# Redesigning a minibinder for an NtrC family response regulator

The target, a DNA-binding NtrC family response regulator: MELMRLVIVEDDVAIRNLLADVLKQKGGTIVGTANNLLDGMALVKETPCDCAVVDIDLAGDQALPLIELLEELSIPFVPITGLTLANIDSPRIRAMPLLIKPFDSHDLLDAIARACQMPPNAASS

The starting binder, 93 residues long: DEEDEERESLLKHLLKLFKGDDEEIVEEAFSEVFRAVKENPDVAKEVLDEMREKYGDDPREIFRKKYPDSRMGRKLLQRFNLAIDYFADKDEN

The predicted pose of the binder on its target:
């Protein structure tokens, strides 16, 4: 994922920072982060990026509007969640390839590669 | 003794992670644990070994048992997974 421009939207400050640290360690560039739904939507609109990592549960707000915006803008994204499937209100989100917390960095990189359909170093199998 | 004081401080914050039920207190405790692990990995290893003896083999397993399906537990496990991958996998390779 070298030089990939990434956006992170996650309300937990420690997880947000660790996601950024891990992704930078793997060669990504973090071009922006947000800790809530509204700031995440503004960030995605204002900041060119190649992929977004988006928490479905942003301090109790489910991120359907942000997901719809990412789809409208054709920005690849990885939806992550600490919610159980039973607690996800939207059937559309429940049907997505969700990355369920707790996941590890290998799972995260695989999910990013699949979302972005990236060339060889992201397509390892 | 500087090592003993740092070890006791780290253990105190780890216990707040296990026994805390206030999200703000638990978040502060995690921040202090993460800083201590990053700045002094030898002391952190010693304290993690002590925690394993007291609470089981793996801090992640302890948290899994205490917080299996809670929002806070999944957050704590996620923090540990990412931190361990950042430090342990990098150092081993």
């Amino acid at each position: 994922m070298e030089l990939m421009r990434l956006v992170i939207v996650e309300d937990d400050v420690a997880i947000r920072n660790l996601l950024a640290d891990v992704l930078k360690q793997k060669g990504g560039t973090i071009v922006g982060t947000a800790n809530n739904l509204l700031d995440g939507m503004a960030l995605v609109k204002e900041t060119p990026c190649d992929c977004a990592v988006v928490d479905i549960d942003l301090a109790g707000d489910q991120a359907l509007p942000l997901i719809e915006l990412l789809e409208e803008l054709s920005i690849p994204f990885v939806p992550i969640t600490g919610l159980t499937l039973a607690n996800i209100d939207s059937p559309r989100i429940r049907a997505m390839p969700l990355l369920i917390k707790p996941f590890d960095s290998h799972d995260l990189l695989d999910a990013i590669a699949r979302a972005c359909q990236m060339p060889p170093n992201a397509a390892s199998s | 003794d500087e090592e003993d004081e740092e070890r006791e401080s780290l253990l105190k914050h780890l216990l707040k992670l296990f026994k805390g039920d206030d999200e703000e207190i638990v978040e502060e405790a995690f921040s202090e644990v993460f800083r201590a692990v990053k700045e002094n990995p030898d002391v952190a290893k010693e304290v993690l070994d002590e925690m394993r003896e007291k609470y089981g083999d793996d801090p992640r397993e302890i948290f899994r048992k205490k917080y299996p399906d809670s929002r806070m537990g999944r957050k704590l496990l996620q923090r540990f997974n990412l931190a361990i991958d950042y430090f342990a996998d990098k150092d081993e390779n």

The target's site has a hydrophobic middle, including Ala14, Ile15, Leu18 and Phe103, bordered by charged residues such as Asp12, Asp21 and Lys101. The binder meets it with helices 2 and 5.

All structures and binding effects here are computed, not measured. Each design modifies the best one so far, called the reference.

## Q78T

Binder Gln78, in helix 5, touches target Ile15, Lys101, Pro102 and Phe103, hydrogen-bonding to the Phe103 backbone. Does predicted binding rise after Q78T?

Yes, it rises, and this becomes the reference. Threonine keeps only Ile15 and Phe103, but binder Arg74, Asn81 and Leu82 gain contacts. A shorter side chain may let its neighbours settle closer.

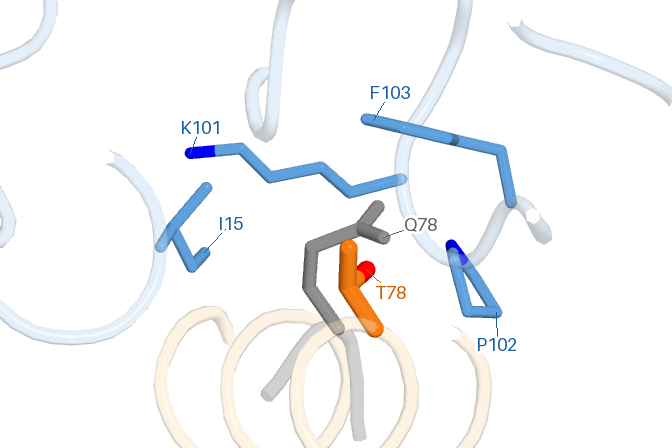
Q78T is shown with the old side chain gray, the new orange, and target Ile15, Lys101, Pro102 and Phe103 blue. These views use one predicted model apiece and draw its polar contacts as dashes; some don't hold up in repeat predictions, and the text doesn't count them.

## L82Y

Binder Leu82, in helix 5, nestles among target Leu18, Leu19, Val22 and Phe103 through Ser105. Is L82Y predicted to bind more tightly than the reference?

No, far less tightly. The binder cannot be placed reliably, perhaps because tyrosine is too bulky for this pocket.

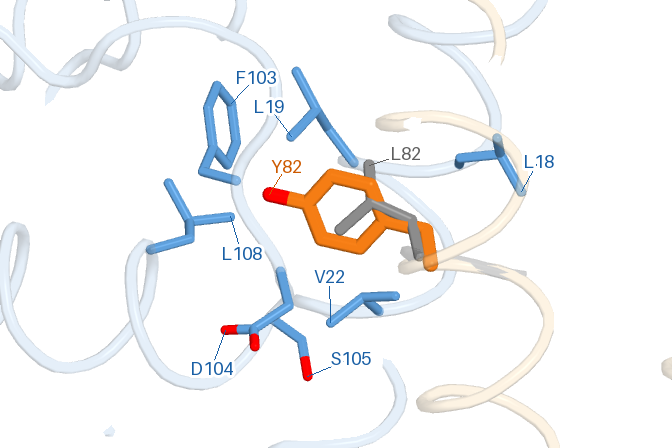
L82Y appears with target Leu18, Leu19 and Phe103.

## F30L

In helix 2, binder Phe30 rests on target Ala14 and Leu18. Does F30L bring stronger modelled binding?

No, it roughly matches the reference, so Phe30 stays. Leucine only grazes Ala14, suggesting that the ring's contacts contribute little here.

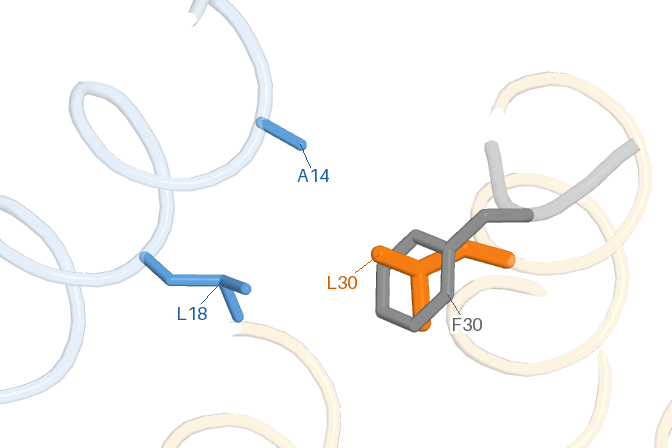
F30L appears with target Ala14 and Leu18.

## F34H

One turn along, binder Phe34 also leans on target Leu18. Does computed binding rise after F34H?

Yes, sharply, and the change is kept. Histidine hydrogen-bonds to target Asp21, so a polar group seems to suit this edge. The pose shifts too: binder Glu23 and Val26 reach target Val13, and binder Glu27 escapes the like charge of target Asp12.

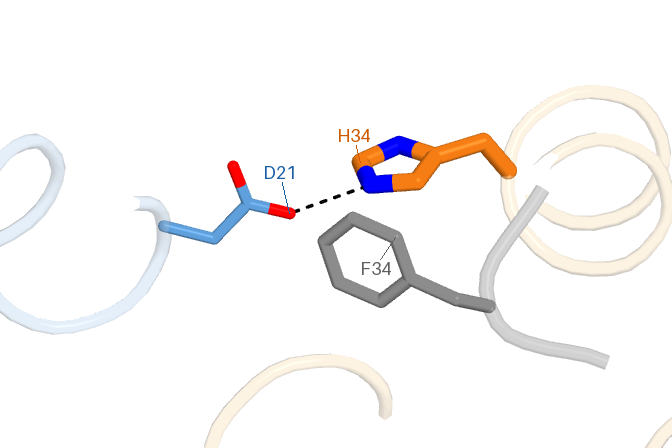
F34H appears with target Asp21, the old binder overlaid on the new pose.

## R79L

Binder Arg79, in helix 5, forms a salt bridge with target Asp12 and touches Ala14 and Ile15. Is R79L expected to bind more tightly?

No, much less tightly. Leucine keeps the packing and adds Leu18, which apparently cannot repay losing the salt bridge and the new contacts of binder Glu23 and Val26.

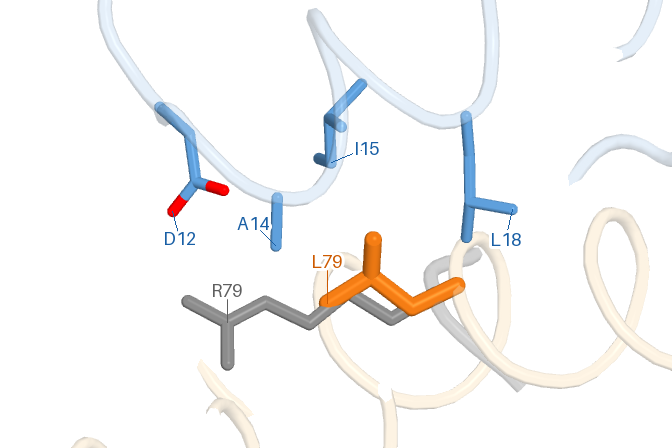
R79L appears with target Asp12, Ala14, Ile15 and Leu18.

## Y86K

Farther along helix 5, binder Tyr86 lies across target Asp21, Val22 and Gln25. Does Y86K strengthen predicted binding?

No, it weakens greatly. Lysine merely brushes Gln25, and binder Glu23 and Val26 lose their packing. A flexible chain is probably a poor substitute for the broad ring.

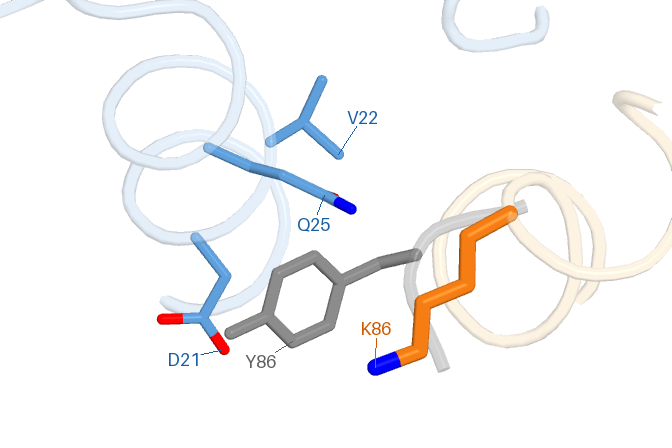
Y86K appears with target Asp21, Val22 and Gln25.

## K75Q/Y86K

This design repeats Y86K and also replaces binder Lys75, in helix 5, which pairs with target Asp12. Does modelled binding rise after K75Q/Y86K?

No, it falls steeply. Gln75 hydrogen-bonds to target Asp12 and Lys101, but Lys86 finds no lasting partner and binder His34 loses its hydrogen bond. Y86K alone could explain the fall.

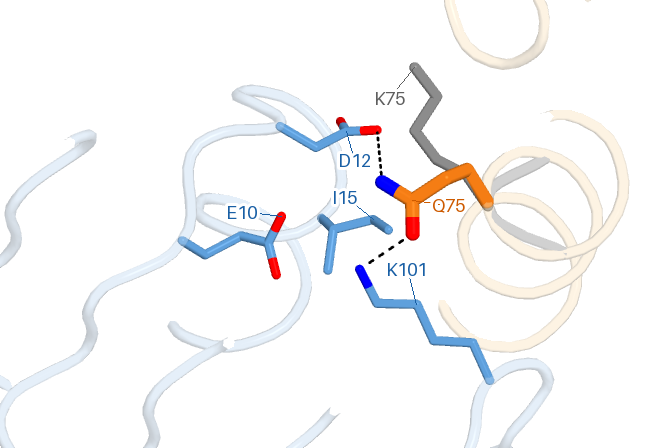
K75Q appears with target Asp12 and Lys101.

## E23T/K75Q

Here K75Q accompanies a change to binder Glu23, in helix 2, which touches target Val13 and pairs with Arg16. Is E23T/K75Q predicted to bind more tightly?

Yes, more tightly, and both changes join the reference. Thr23 keeps Val13, while Gln75 touches target Ile15 and hydrogen-bonds to Lys101. Better fit may outweigh the lost salt bridges, though neither change can be credited alone.

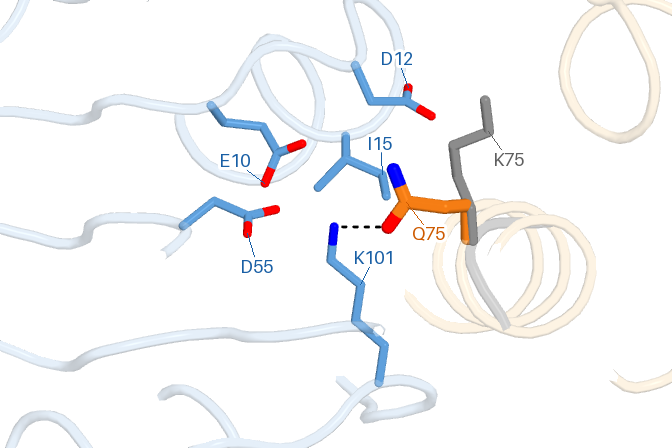
K75Q appears with target Asp12, Ile15 and Lys101.

## V26I/L82Y

Binder Val26, in helix 2, touches target Val13 and Ala14, while Leu82 fills the pocket by target Leu19. Does V26I/L82Y bring stronger computed binding?

No, it is far weaker, and no dependable arrangement emerges. Tyrosine is the likely culprit, having done the same alone.

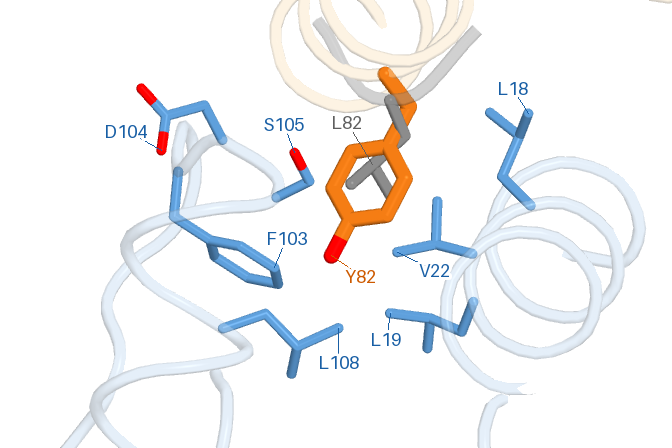
L82Y appears with target Leu18, Leu19 and Phe103.

## Y86K on the current reference

Binder Tyr86 still covers target Asp21, Val22 and Gln25. With Thr23 and Gln75 in the binder, does predicted binding rise after Y86K?

No, it drops heavily. Lysine now forms a salt bridge with Asp21, but that seemingly cannot replace the ring's wider packing.

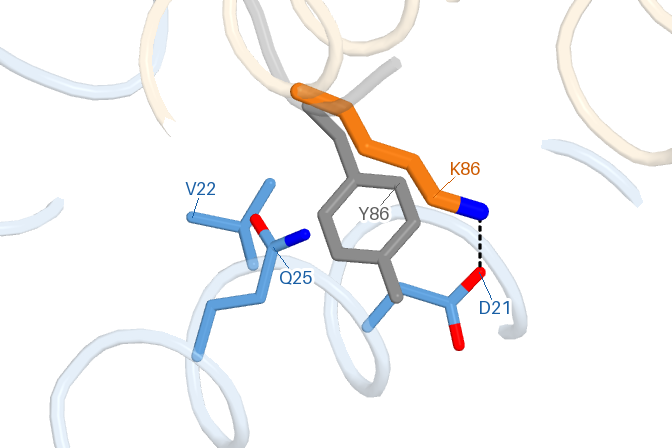
Y86K appears with target Asp21, Val22 and Gln25.

## R79Q/Y86F

Binder Arg79 pairs with target Asp12, and binder Tyr86 lies over target Val22 and its neighbours. Is R79Q/Y86F expected to bind more tightly?

No, far less tightly. Gln79 trades the salt bridge for a hydrogen bond, Phe86 keeps the ring's contacts, and binder Thr23 and Val26 disengage. Either the missing charge or the missing hydroxyl could matter.

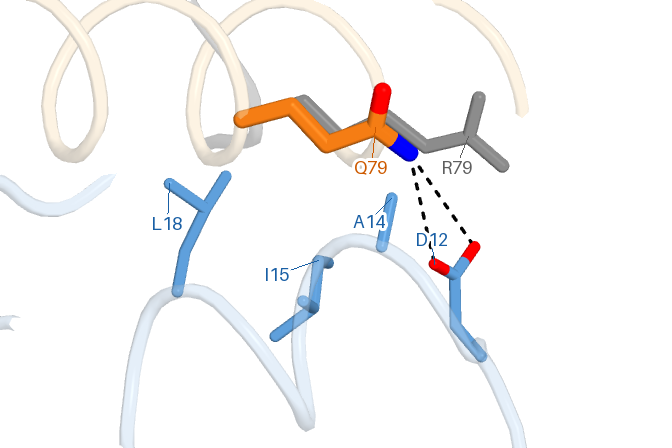
R79Q appears with target Asp12, Ala14, Ile15 and Leu18.

## E53A

Binder Glu53, in helix 3, has no consistent contact with the target. Does E53A strengthen modelled binding?

No, it stays about level, and the reference stands. Alanine is also out of reach, which presumably explains why.

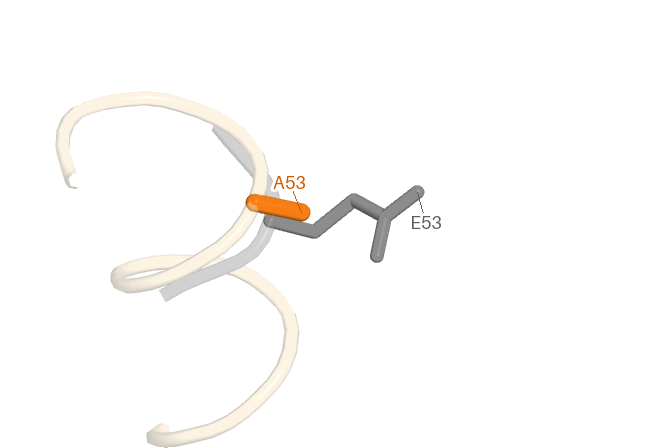
E53A is shown with no target residue nearby.

## H34N

Binder His34 hydrogen-bonds to target Asp21. Does computed binding rise after H34N?

No, it falls a long way. Asparagine hardly reaches Asp21, suggesting that this position needs length and geometry as well as polarity.

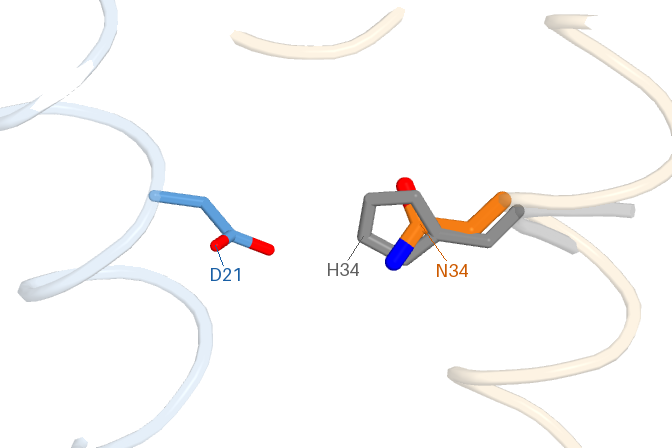
H34N appears with target Asp21.

## L77Y

Binder Leu77, in helix 5, sits against target Pro102. Is L77Y predicted to bind more tightly?

No, about as tightly, so leucine stays. Tyrosine touches the same proline; there seems to be room for a ring but little reward.

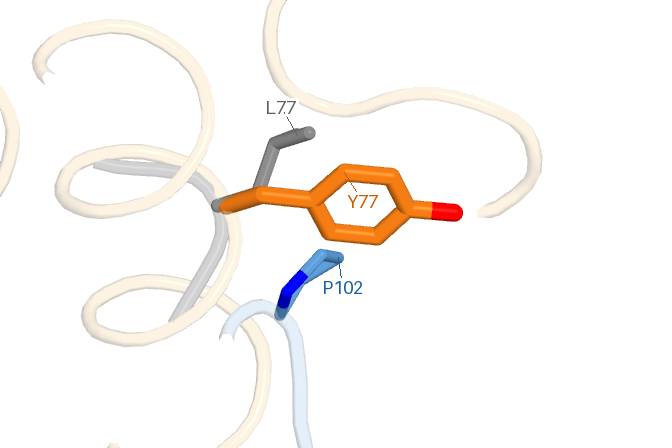
L77Y appears with target Pro102.

## Q75K/Y86D

Binder Gln75 contacts target Ile15 and Lys101, while Tyr86 spans target Asp21, Val22 and Gln25. Does Q75K/Y86D bring stronger predicted binding?

No, it weakens severely. Lys75 regains its salt bridge with target Asp12, but Asp86 touches only Val22. An acid near Asp21 may be unwelcome, though the two effects cannot be separated.

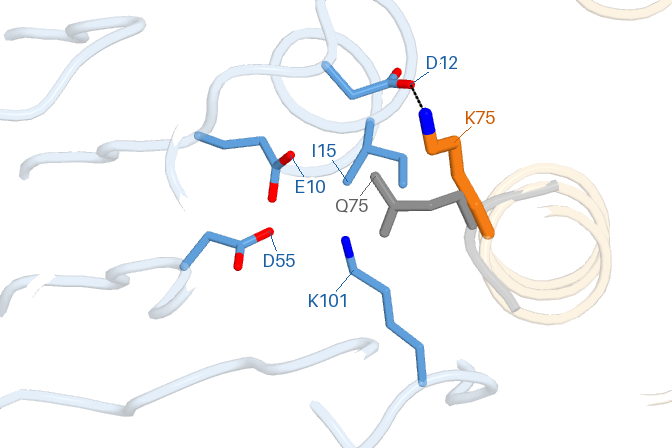
Q75K appears with target Asp12, Ile15 and Lys101.

## L82F

Binder Leu82 sits among target Leu18, Leu19 and Phe103 through Ser105. Does modelled binding rise after L82F?

No, it falls sharply. The ring additionally reaches target Val22 and Leu108, but binder Phe30 loses target Asn17 and binder Ala83 loses Leu18. The bulk may wedge the surfaces apart.

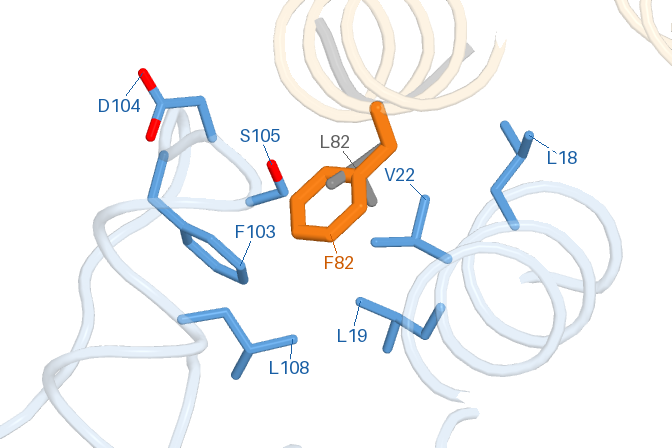
L82F appears with target Leu18, Val22, Phe103 and Leu108.

## F87E

Binder Phe87, in helix 5, only skims target Leu18. Is F87E expected to bind more tightly?

No, much less tightly. Glutamate makes no stable contact, and binder Thr23 and Val26 lose theirs. The ring's faint contact hardly explains this; it might support the binder's own fold.

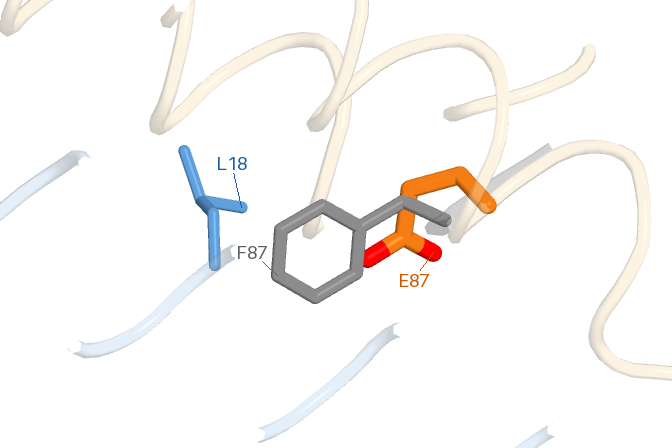
F87E appears with target Leu18.

## L17W/L82M

Binder Leu17, in helix 1, touches target Ala14, while Leu82 occupies the hydrophobic pocket. Does L17W/L82M strengthen computed binding?

No, it weakens greatly. Trp17 adds target Leu18, and Met82 loses target Ser105. Either new shape could disturb the fit.

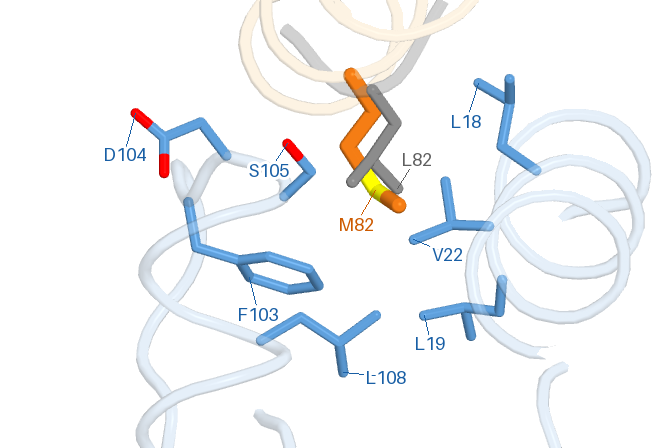
L82M appears with target Leu18, Leu19, Phe103 and Ser105.

## Y86F

This change removes only the hydroxyl from binder Tyr86, beside target Asp21, Val22 and Gln25. Does predicted binding rise after Y86F?

No, it falls steeply. Phenylalanine keeps those partners and adds a backbone hydrogen bond to Gln25, so the contacts leave the loss unexplained.

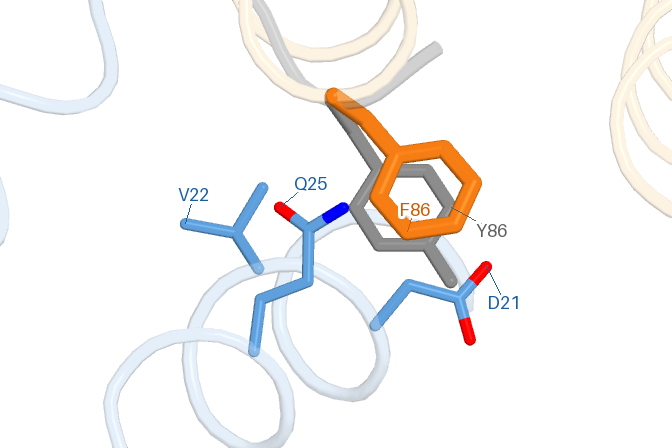
Y86F appears with target Asp21, Val22 and Gln25.

## What this target wants

The best design carries E23T/F34H/K75Q/Q78T. Its interface is confidently modelled, and it is predicted to bind far better than the start.

Its sequence: DEEDEERESLLKHLLKLFKGDDTEIVEEAFSEVHRAVKENPDVAKEVLDEMREKYGDDPREIFRKKYPDSRMGRQLLTRFNLAIDYFADKDEN

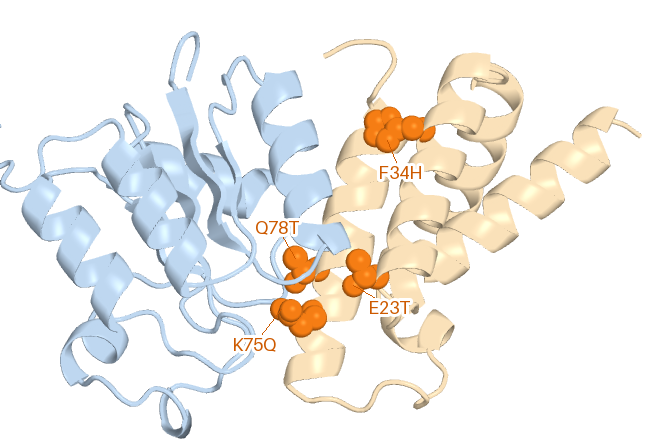
The final complex shows the target in pale blue, the binder in pale orange and the changed side chains as orange spheres.

Along binder helix 5, the predictions favor compact side chains against the hydrophobic middle: threonine at 78 and leucine at 82. Around them, they favor arginine at 79, paired with target Asp12, and tyrosine at 86, hydroxyl included.

On helix 2, they favor histidine at 34, able to reach target Asp21 with a hydrogen bond. Neutral, polar Thr23 and Gln75 in the binder are favored as a pair. Binder positions 30, 53 and 77 tolerate the changes tried, without clear gain.

The predictions argue against aromatic rings at 82, removing the charge at 79, shortening His34, replacing Tyr86 or putting an acid at 87. Many weaker designs also lift binder positions 23 and 26 off target Val13 and Ala14, so a change is best judged across the whole interface.